Designing a minibinder against a MoaD/ThiS family protein

The chemical problem at this site was how to cover a surface of mixed character. On the target, a MoaD/ThiS family protein from Thermanaerosceptrum fracticalcis, phenylalanines, leucines and prolines offered little to hydrogen-bond with, while an arginine and a glutamate stood side by side nearby. Our binder, a 63-residue protein with three helices, had to face both. Every structure and binding effect here was computed, and none was measured.

The target sequence: MGEVREVEVLIEFFPPYRESSGLNVKRVMIDGNATTIEDLLQVLLTDVQSLHKHILLQYPWQQQILIIKNNSPVKEGEIIKDKDHLFFLPPLIGG

The starting binder: ELSLEELLEKVARQYVEQYRGDFEERVEEARKRVKENPGKSPPGLFYRFLLEAYEEKLKRLKQ

A model of the two together, with the target as the first chain:
Amino acid sequence: MGEVREVEVLIEFFPPYRESSGLNVKRVMIDGNATTIEDLLQVLLTDVQSLHKHILLQYPWQQQILIIKNNSPVKEGEIIKDKDHLFFLPPLIGG
Amino acid sequence: ELSLEELLEKVARQYVEQYRGDFEERVEEARKRVKENPGKSPPGLFYRFLLEAYEEKLKRLKQ
């Protein structure tokens, strides 16, 4: 069986990402062999450079973004699947 | 720990406390998003909490 070469992800932006990107939603294509949240963010930030104001790739994304999939926060190690719909929200600071 | 609803409320309120921009524009936008997202979806819950938080903060700043 051949490997999937591309995975399509729909990202829906909430404040502050919505304002800084100027987008409500963005469809992002990632390599089917590189399907972590970190891989997604590398592609996204290349496509939408204004998001560098909020997302710094040298730091863990978990400290910078709350990402919701299927009504639940995504966890470390989440594998993105084709047609996933992700919601980007501001992070929760502190406990 | 926190339910999804509790999490979204905390995130929305925390964001608004740090916000320093044009509150009237944000209130209008939040009202629009609430109308577009009826029910208890993540967008619906978030924007309802956001709207409530913006309205409360705007009231404090005007008094």

The binder's first and third helices met the nonpolar surface, and its second faced the target's Arg18 and Glu19. Each variant was made from, and compared with, the best design so far, which we called the template.

1. Were the binder to take on Q14N+Y15F+R33K+Y47I, the predicted result would be a large loss of binding. Its Phe15 kept tyrosine's proline contacts, but Asn14 lost the hydrogen bond to the target's Ile93 backbone, and Lys33 the one to Asn24. Binder Ile47 still met the target's Phe14 but no longer Pro15, perhaps for want of a broad ring.

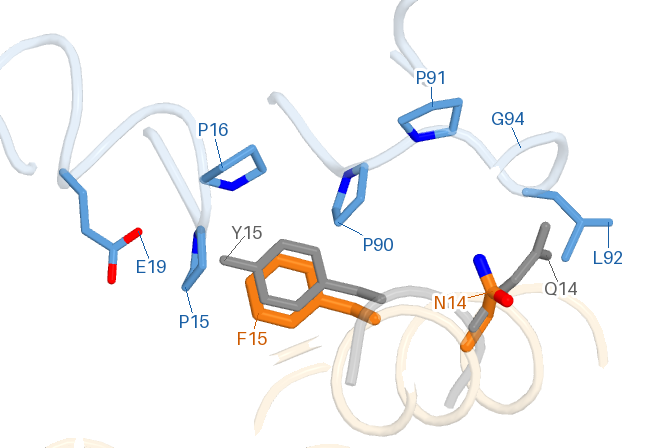
Y15F and Q14N near the target's Pro15, Pro16, Pro90 and Leu92, with old side chains gray, new ones orange and target residues blue. The close-ups each come from a single predicted structure, whose polar contacts are dashed; some don't hold up in repeat predictions, and the text doesn't count them.

2. Edited by L4I+Y15A, the binder was expected to bind less strongly. Its Ile4 lay against the target's Ile68 and Asn71, as leucine had. Alanine, however, gave up the contacts of binder Tyr15 with the target's Pro15, Pro16 and Pro90. Aromatic faces stack well on proline, so the missing ring was the likelier cause.

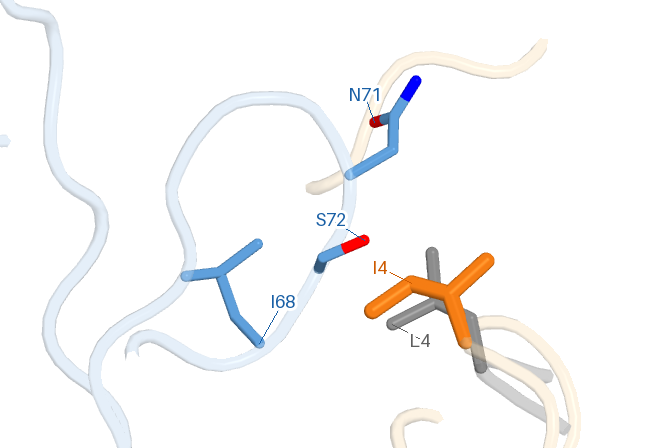
L4I beside the target's Ile68, Asn71 and Ser72.

3. We checked L4W+K10N, and the prediction looked like a major downgrade, with no reliable pose. Tryptophan may have been too bulky beside the target's Ile68 and Asn71. Asparagine also shortened binder Lys10, which had reached the target's Leu92 and the backbone of Gly95.

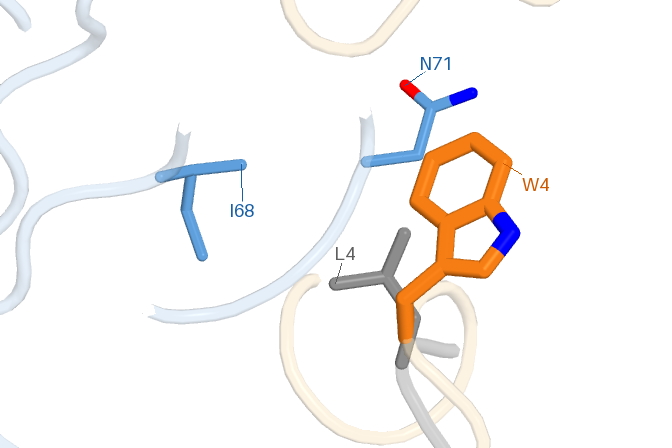
L4W beside the target's Ile68 and Asn71.

4. The L7M+V11I+Q18G+E29A form was predicted to grip the target far less tightly. Binder Met7 traded the target's Leu66 for Leu92, and Ile11 kept valine's partners, Pro90 and Leu92. Ala29 forfeited the salt bridge to the target's Arg18, while the binder's Tyr15 and Phe46 both lost Pro90. Glycine at binder position 18 may also have loosened the first helix.

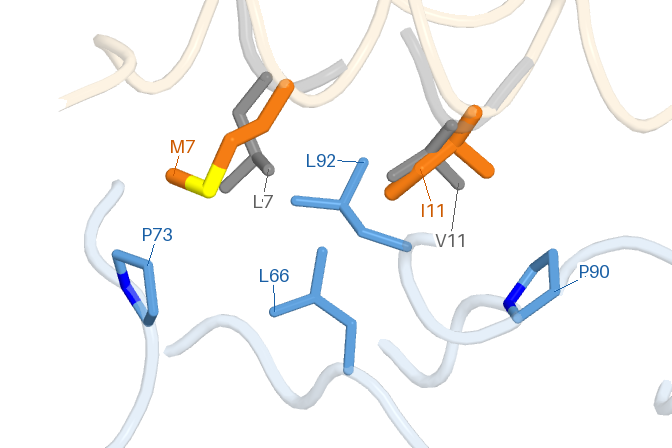
V11I and L7M among the target's Leu66, Pro73, Pro90 and Leu92.

5. In predicted binding, L7E+R26V made the binder far inferior to the template, and its placement became uncertain. Glutamate put a charge where binder Leu7 had rested on the target's Leu66 and Pro73, presumably a costly place to shed water. Valine could not reproduce the salt bridge from binder Arg26 to the target's Glu19.

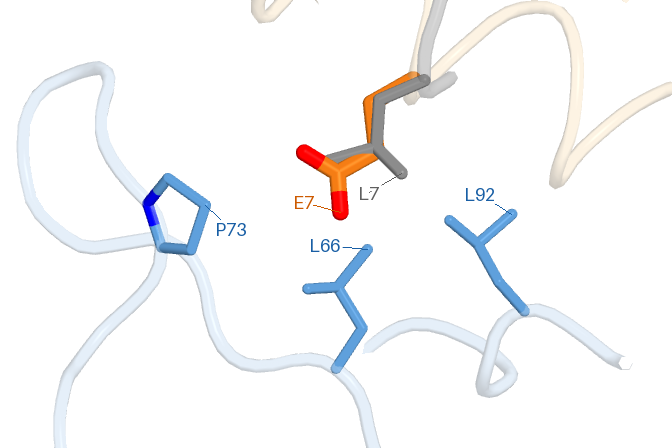
L7E near the target's Leu66, Pro73 and Leu92.

6. As for Y15E+E29Q, the binder ended up binding much worse in the model, without a trustworthy pose. A carboxylate replaced the ring that had covered the target's prolines, and binder position 29 lost the charge that had paired with the target's Arg18. Either could have mattered.

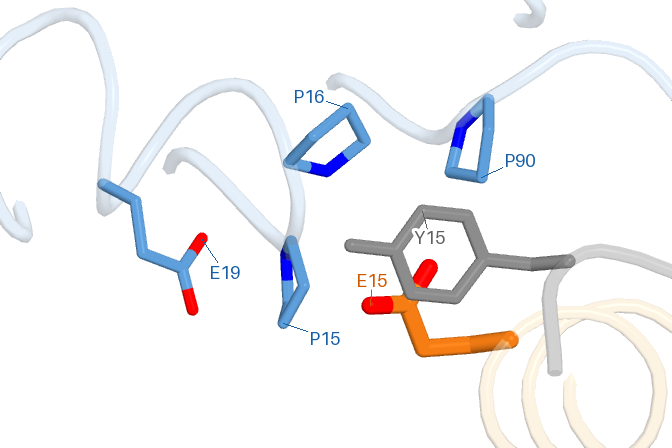
Y15E near the target's Pro15, Pro16, Glu19 and Pro90.

7. With L7Y+E29F, the predicted result was a steep loss of binding, and no dependable complex emerged. A rigid tyrosine may have fitted poorly against the target's Leu66 and Pro73, where leucine had sat, and phenylalanine could offer no salt bridge to the target's Arg18.

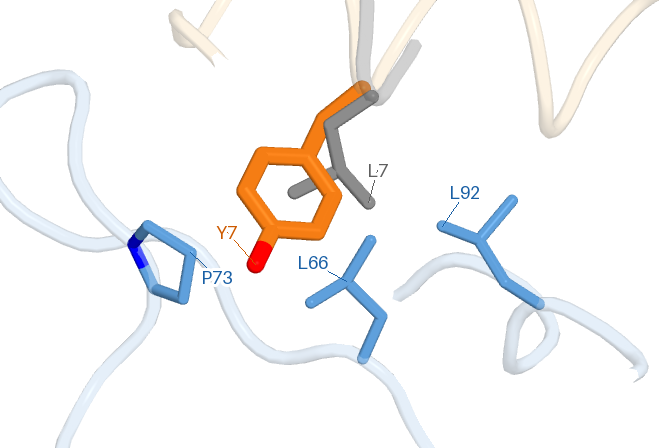
L7Y near the target's Leu66, Pro73 and Leu92.

8. Edited by L4N+Q14L+Y15I+R33Q, the binder was expected to bind far less strongly. It adopted a different pose: its Asn4 met the target's Leu92 instead of Ile68 and Asn71, and its Ile15 left the prolines for Asn70 and Phe87. Binder Leu14 only grazed the target, and Gln33 found no lasting partner. Losing two large nonpolar contacts together may have unseated the first helix.

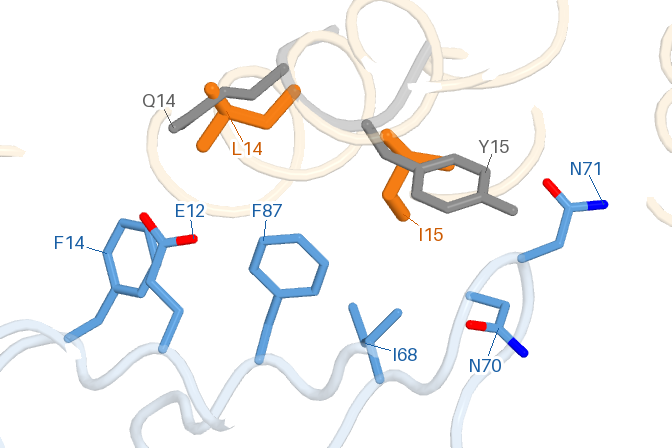
Y15I and Q14L near the target's Glu12, Phe14, Asn70 and Phe87, with the old binder laid onto the new pose.

9. We checked L2M+L4R+L7Y+Q14R, and the computed outcome was a severe downgrade, with the pose unresolved. Binder Leu2 had made no regular contact, so suspicion fell on the other replacements. These brought a charge beside the target's Ile68, a ring beside Leu66, and another charge where glutamine had hydrogen-bonded to Ile93.

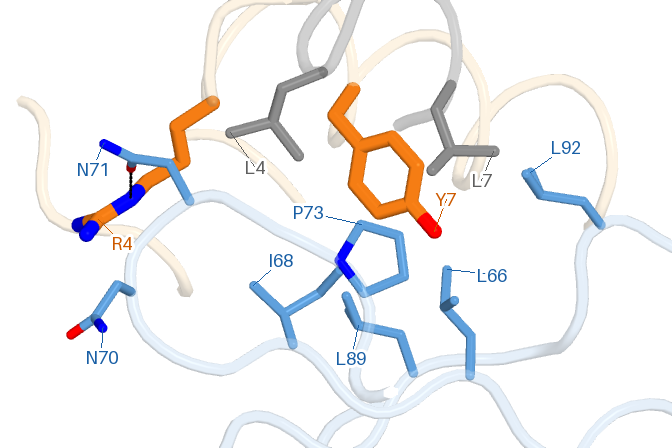
L7Y and L4R near the target's Leu66, Ile68, Asn71 and Pro73.

10. The Q14N+Y47W form was predicted to grip the target more tightly, and it became the template. Binder Trp47 kept tyrosine's contacts with the target's Phe14 and Pro15 and also reached Arg18, a favorable neighbor for an indole ring. Binder Asn14 lost the backbone hydrogen bond, and Lys10 slipped off the target's Leu92. The larger ring was thus the more plausible source of the gain, though it was not tested alone.

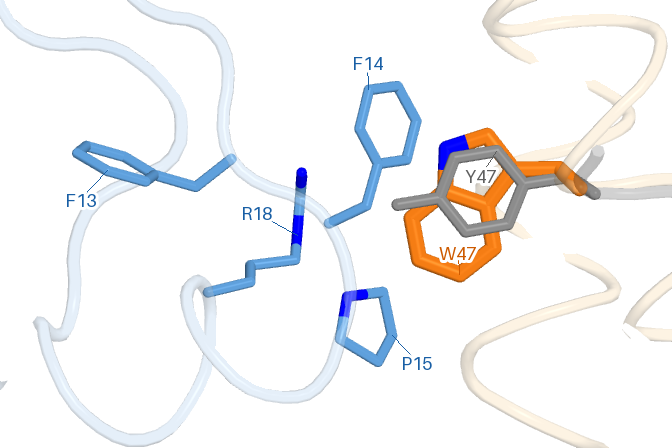
Y47W beside the target's Phe14, Pro15 and Arg18.

11. In predicted binding, L4R+R33N left the binder far inferior to the template. Its Arg4 touched the target's Asn71, as leucine did in this template. Its Asn33 only brushed the target's Arg18, giving up arginine's packing but also easing a clash of like charges. These contacts did not explain so large a drop.

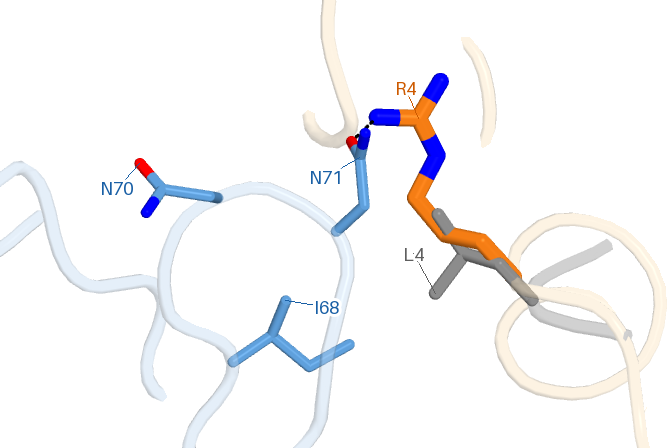
L4R near the target's Ile68, Asn70 and Asn71.

12. As for Q18F+W47I, modelled binding ended up much worse, with no credible pose. Binder Gln18 had held no stable contact, whereas Trp47 had spanned the target's Phe14, Pro15 and Arg18. As in the first variant, isoleucine probably covered too little of that surface.

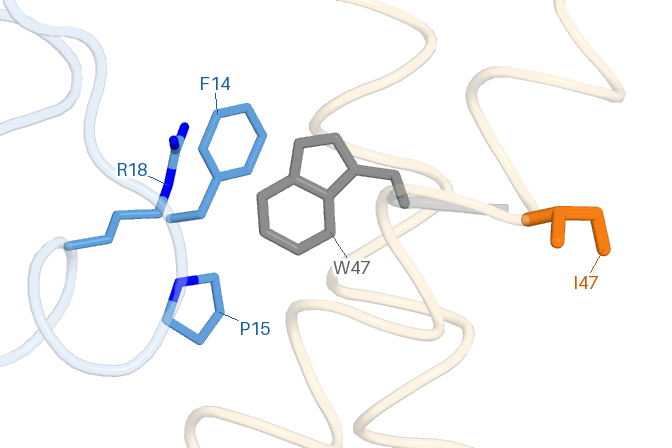
W47I near the target's Phe14, Pro15 and Arg18, with the variant laid onto the earlier design's pose.

13. Were the binder to take on Y15F+R26M+E29V+P42R, a loss of binding would be expected. Its Phe15 preserved the proline contacts, but Met26 and Val29 exchanged salt bridges with the target's Glu19 and Arg18 for simple packing. Binder Arg42 hydrogen-bonded to the target's Asn71 and Asn70 backbone, and Arg33 paired with Glu12. Those new polar contacts apparently fell short of compensating.

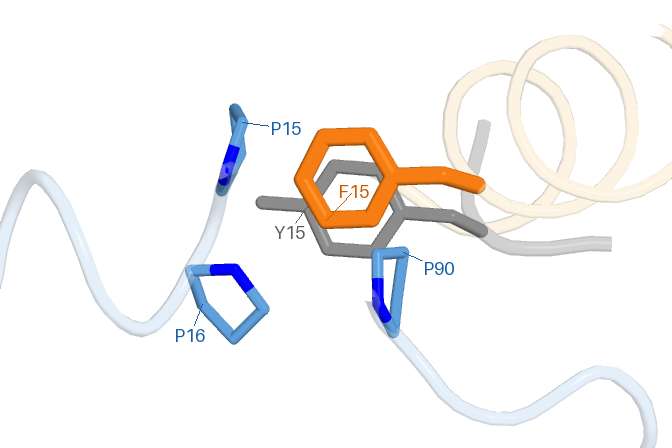
Y15F against the target's Pro15, Pro16 and Pro90.

14. Edited by V11L+W47Q, the binder was predicted to bind far less strongly and could not be placed with confidence. Leucine may have crowded the spot that binder Val11 filled between the target's Pro90 and Leu92. Glutamine removed the aromatic face that had covered the target's Phe14 and Pro15.

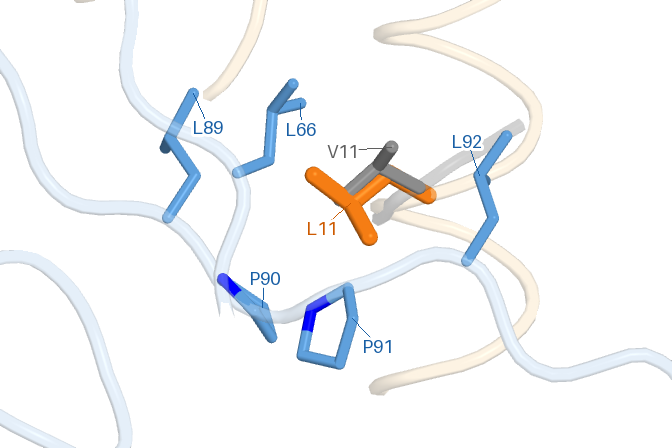
V11L among the target's Leu66, Leu89, Pro90 and Leu92.

15. We checked N14A+R26F+E29D+F46L, and the prediction looked like a large downgrade. The pose shifted. Binder Phe46 had joined the target's Phe14, Leu89 and Pro90, but Leu46 met only Phe87. Binder Phe26 left the target's Glu19 for Phe14 and Pro15, Ala14 touched Leu92, and Asp29 kept the bridge to Arg18. Shrinking one ring and adding another may have displaced the binder.

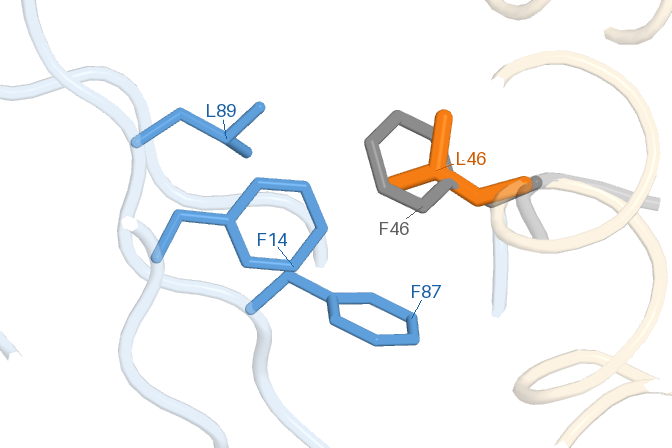
F46L near the target's Phe14, Phe87 and Leu89, with the old binder laid onto the new pose.

16. The L7M+P42V form was expected to grip more tightly, and it became the template. Binder Met7 met the target's Pro73 and Leu92 rather than Leu66. Binder Val42 kept the target's Phe87 but released Ile68 and Asn71, while Lys10 regained Leu92 and Phe46 added Pro15. The helices perhaps seated better. Met7 had also appeared in the fourth variant, so it was no guarantee of a gain.

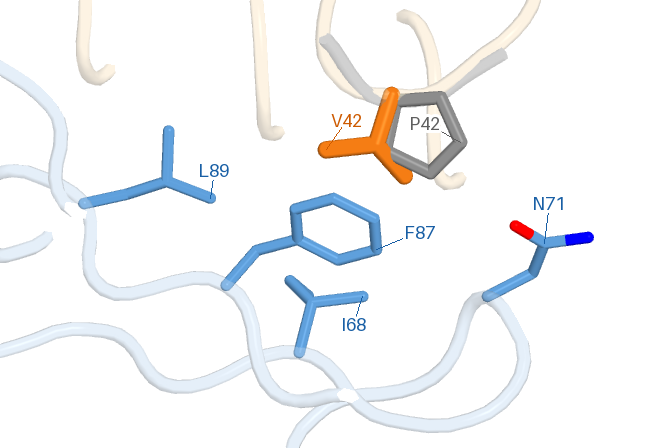
P42V near the target's Ile68, Asn71, Phe87 and Leu89.

17. In predicted binding, M7L+L8E+Y15R+Q18N made the binder far inferior to the template. Its Leu7 returned to the target's Leu66, and Asn18 stayed out of contact. Binder Glu8 lay against the target's Leu89, and Arg15 kept Pro16 and Pro90 but lost Pro15. Both placed a charge on nonpolar surface, a likely penalty.

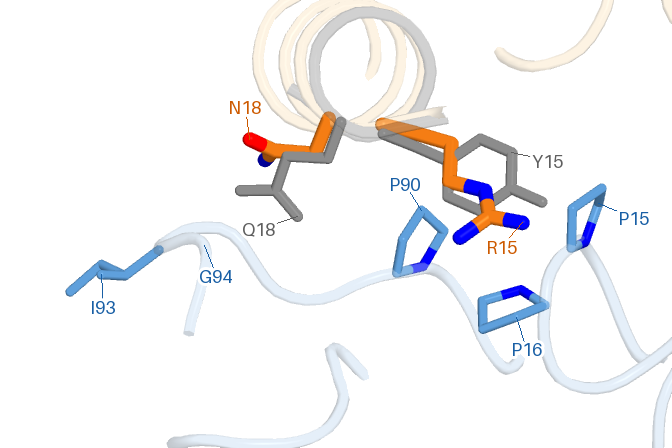
Y15R and Q18N near the target's Pro15, Pro16, Pro90 and Ile93.

18. As for Y19I+R20Y+E29D+R33K, the binder ended up with better predicted binding, and this variant became the template. Its loop positions 19 and 20 made no sustained target contact before or after. Binder Asp29 kept the bridge to the target's Arg18, Lys33 remained near that same positive charge, and Arg26 lost the target's Glu19. The contacts left the gain unexplained.

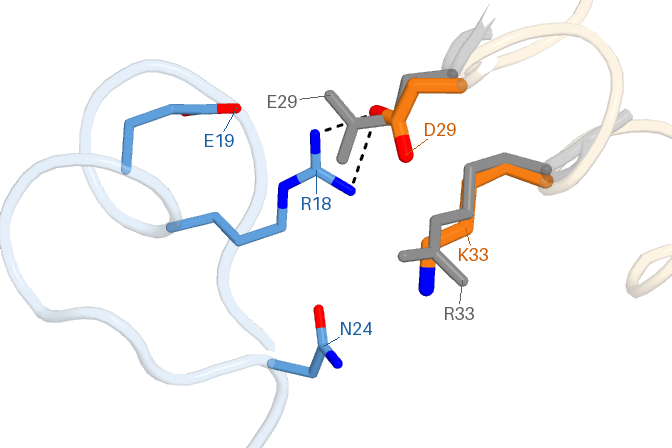
E29D and R33K near the target's Arg18, Glu19 and Asn24.

That last variant was the best overall. It carried L7M+Q14N+Y19I+R20Y+E29D+R33K+P42V+Y47W, had a confidently modelled interface, and was predicted to bind far better than the starting design.

The final binder: ELSLEEMLEKVARNYVEQIYGDFEERVEDARKKVKENPGKSVPGLFWRFLLEAYEEKLKRLKQ

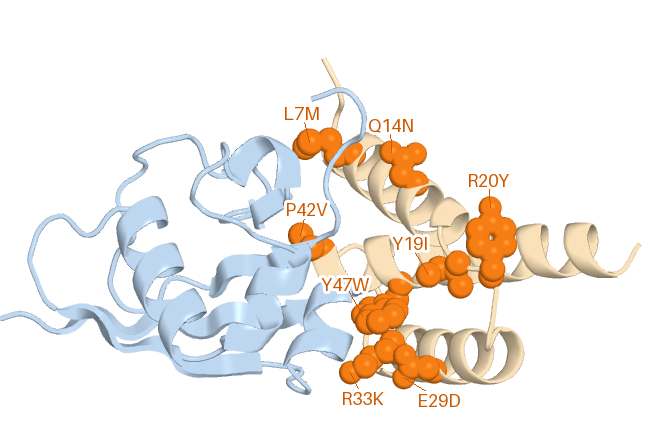
The whole final complex, with the target pale blue, the binder pale orange and side chains that differ from the start as orange spheres.

What did this target want? Replacements always came in groups, so the lessons for single positions remained inferences. The predictions favored three aromatic side chains on the binder: Tyr15 over the target's Pro15, Pro16 and Pro90; Phe46 against Phe14, Pro15, Leu89 and Pro90; and Trp47 across Phe14, Pro15 and Arg18. Around these they favored aliphatic side chains of moderate size, with binder Leu4 at the target's Ile68, Met7 at Pro73 and Leu92, Leu8 at Leu89, Val11 at Pro90 and Leu92, and Val42 and Pro43 at Phe87.

At the charged edge, every template kept an acid at binder position 29 facing the target's Arg18. The salt bridge to the target's Glu19 and the hydrogen bond to its Ile93 backbone appeared dispensable. The predictions argued against charges at binder positions 4, 7, 8 and 15, bulky rings at 4 and 7, enlarging Val11, and giving up the aromatic rings at 15, 46 or 47.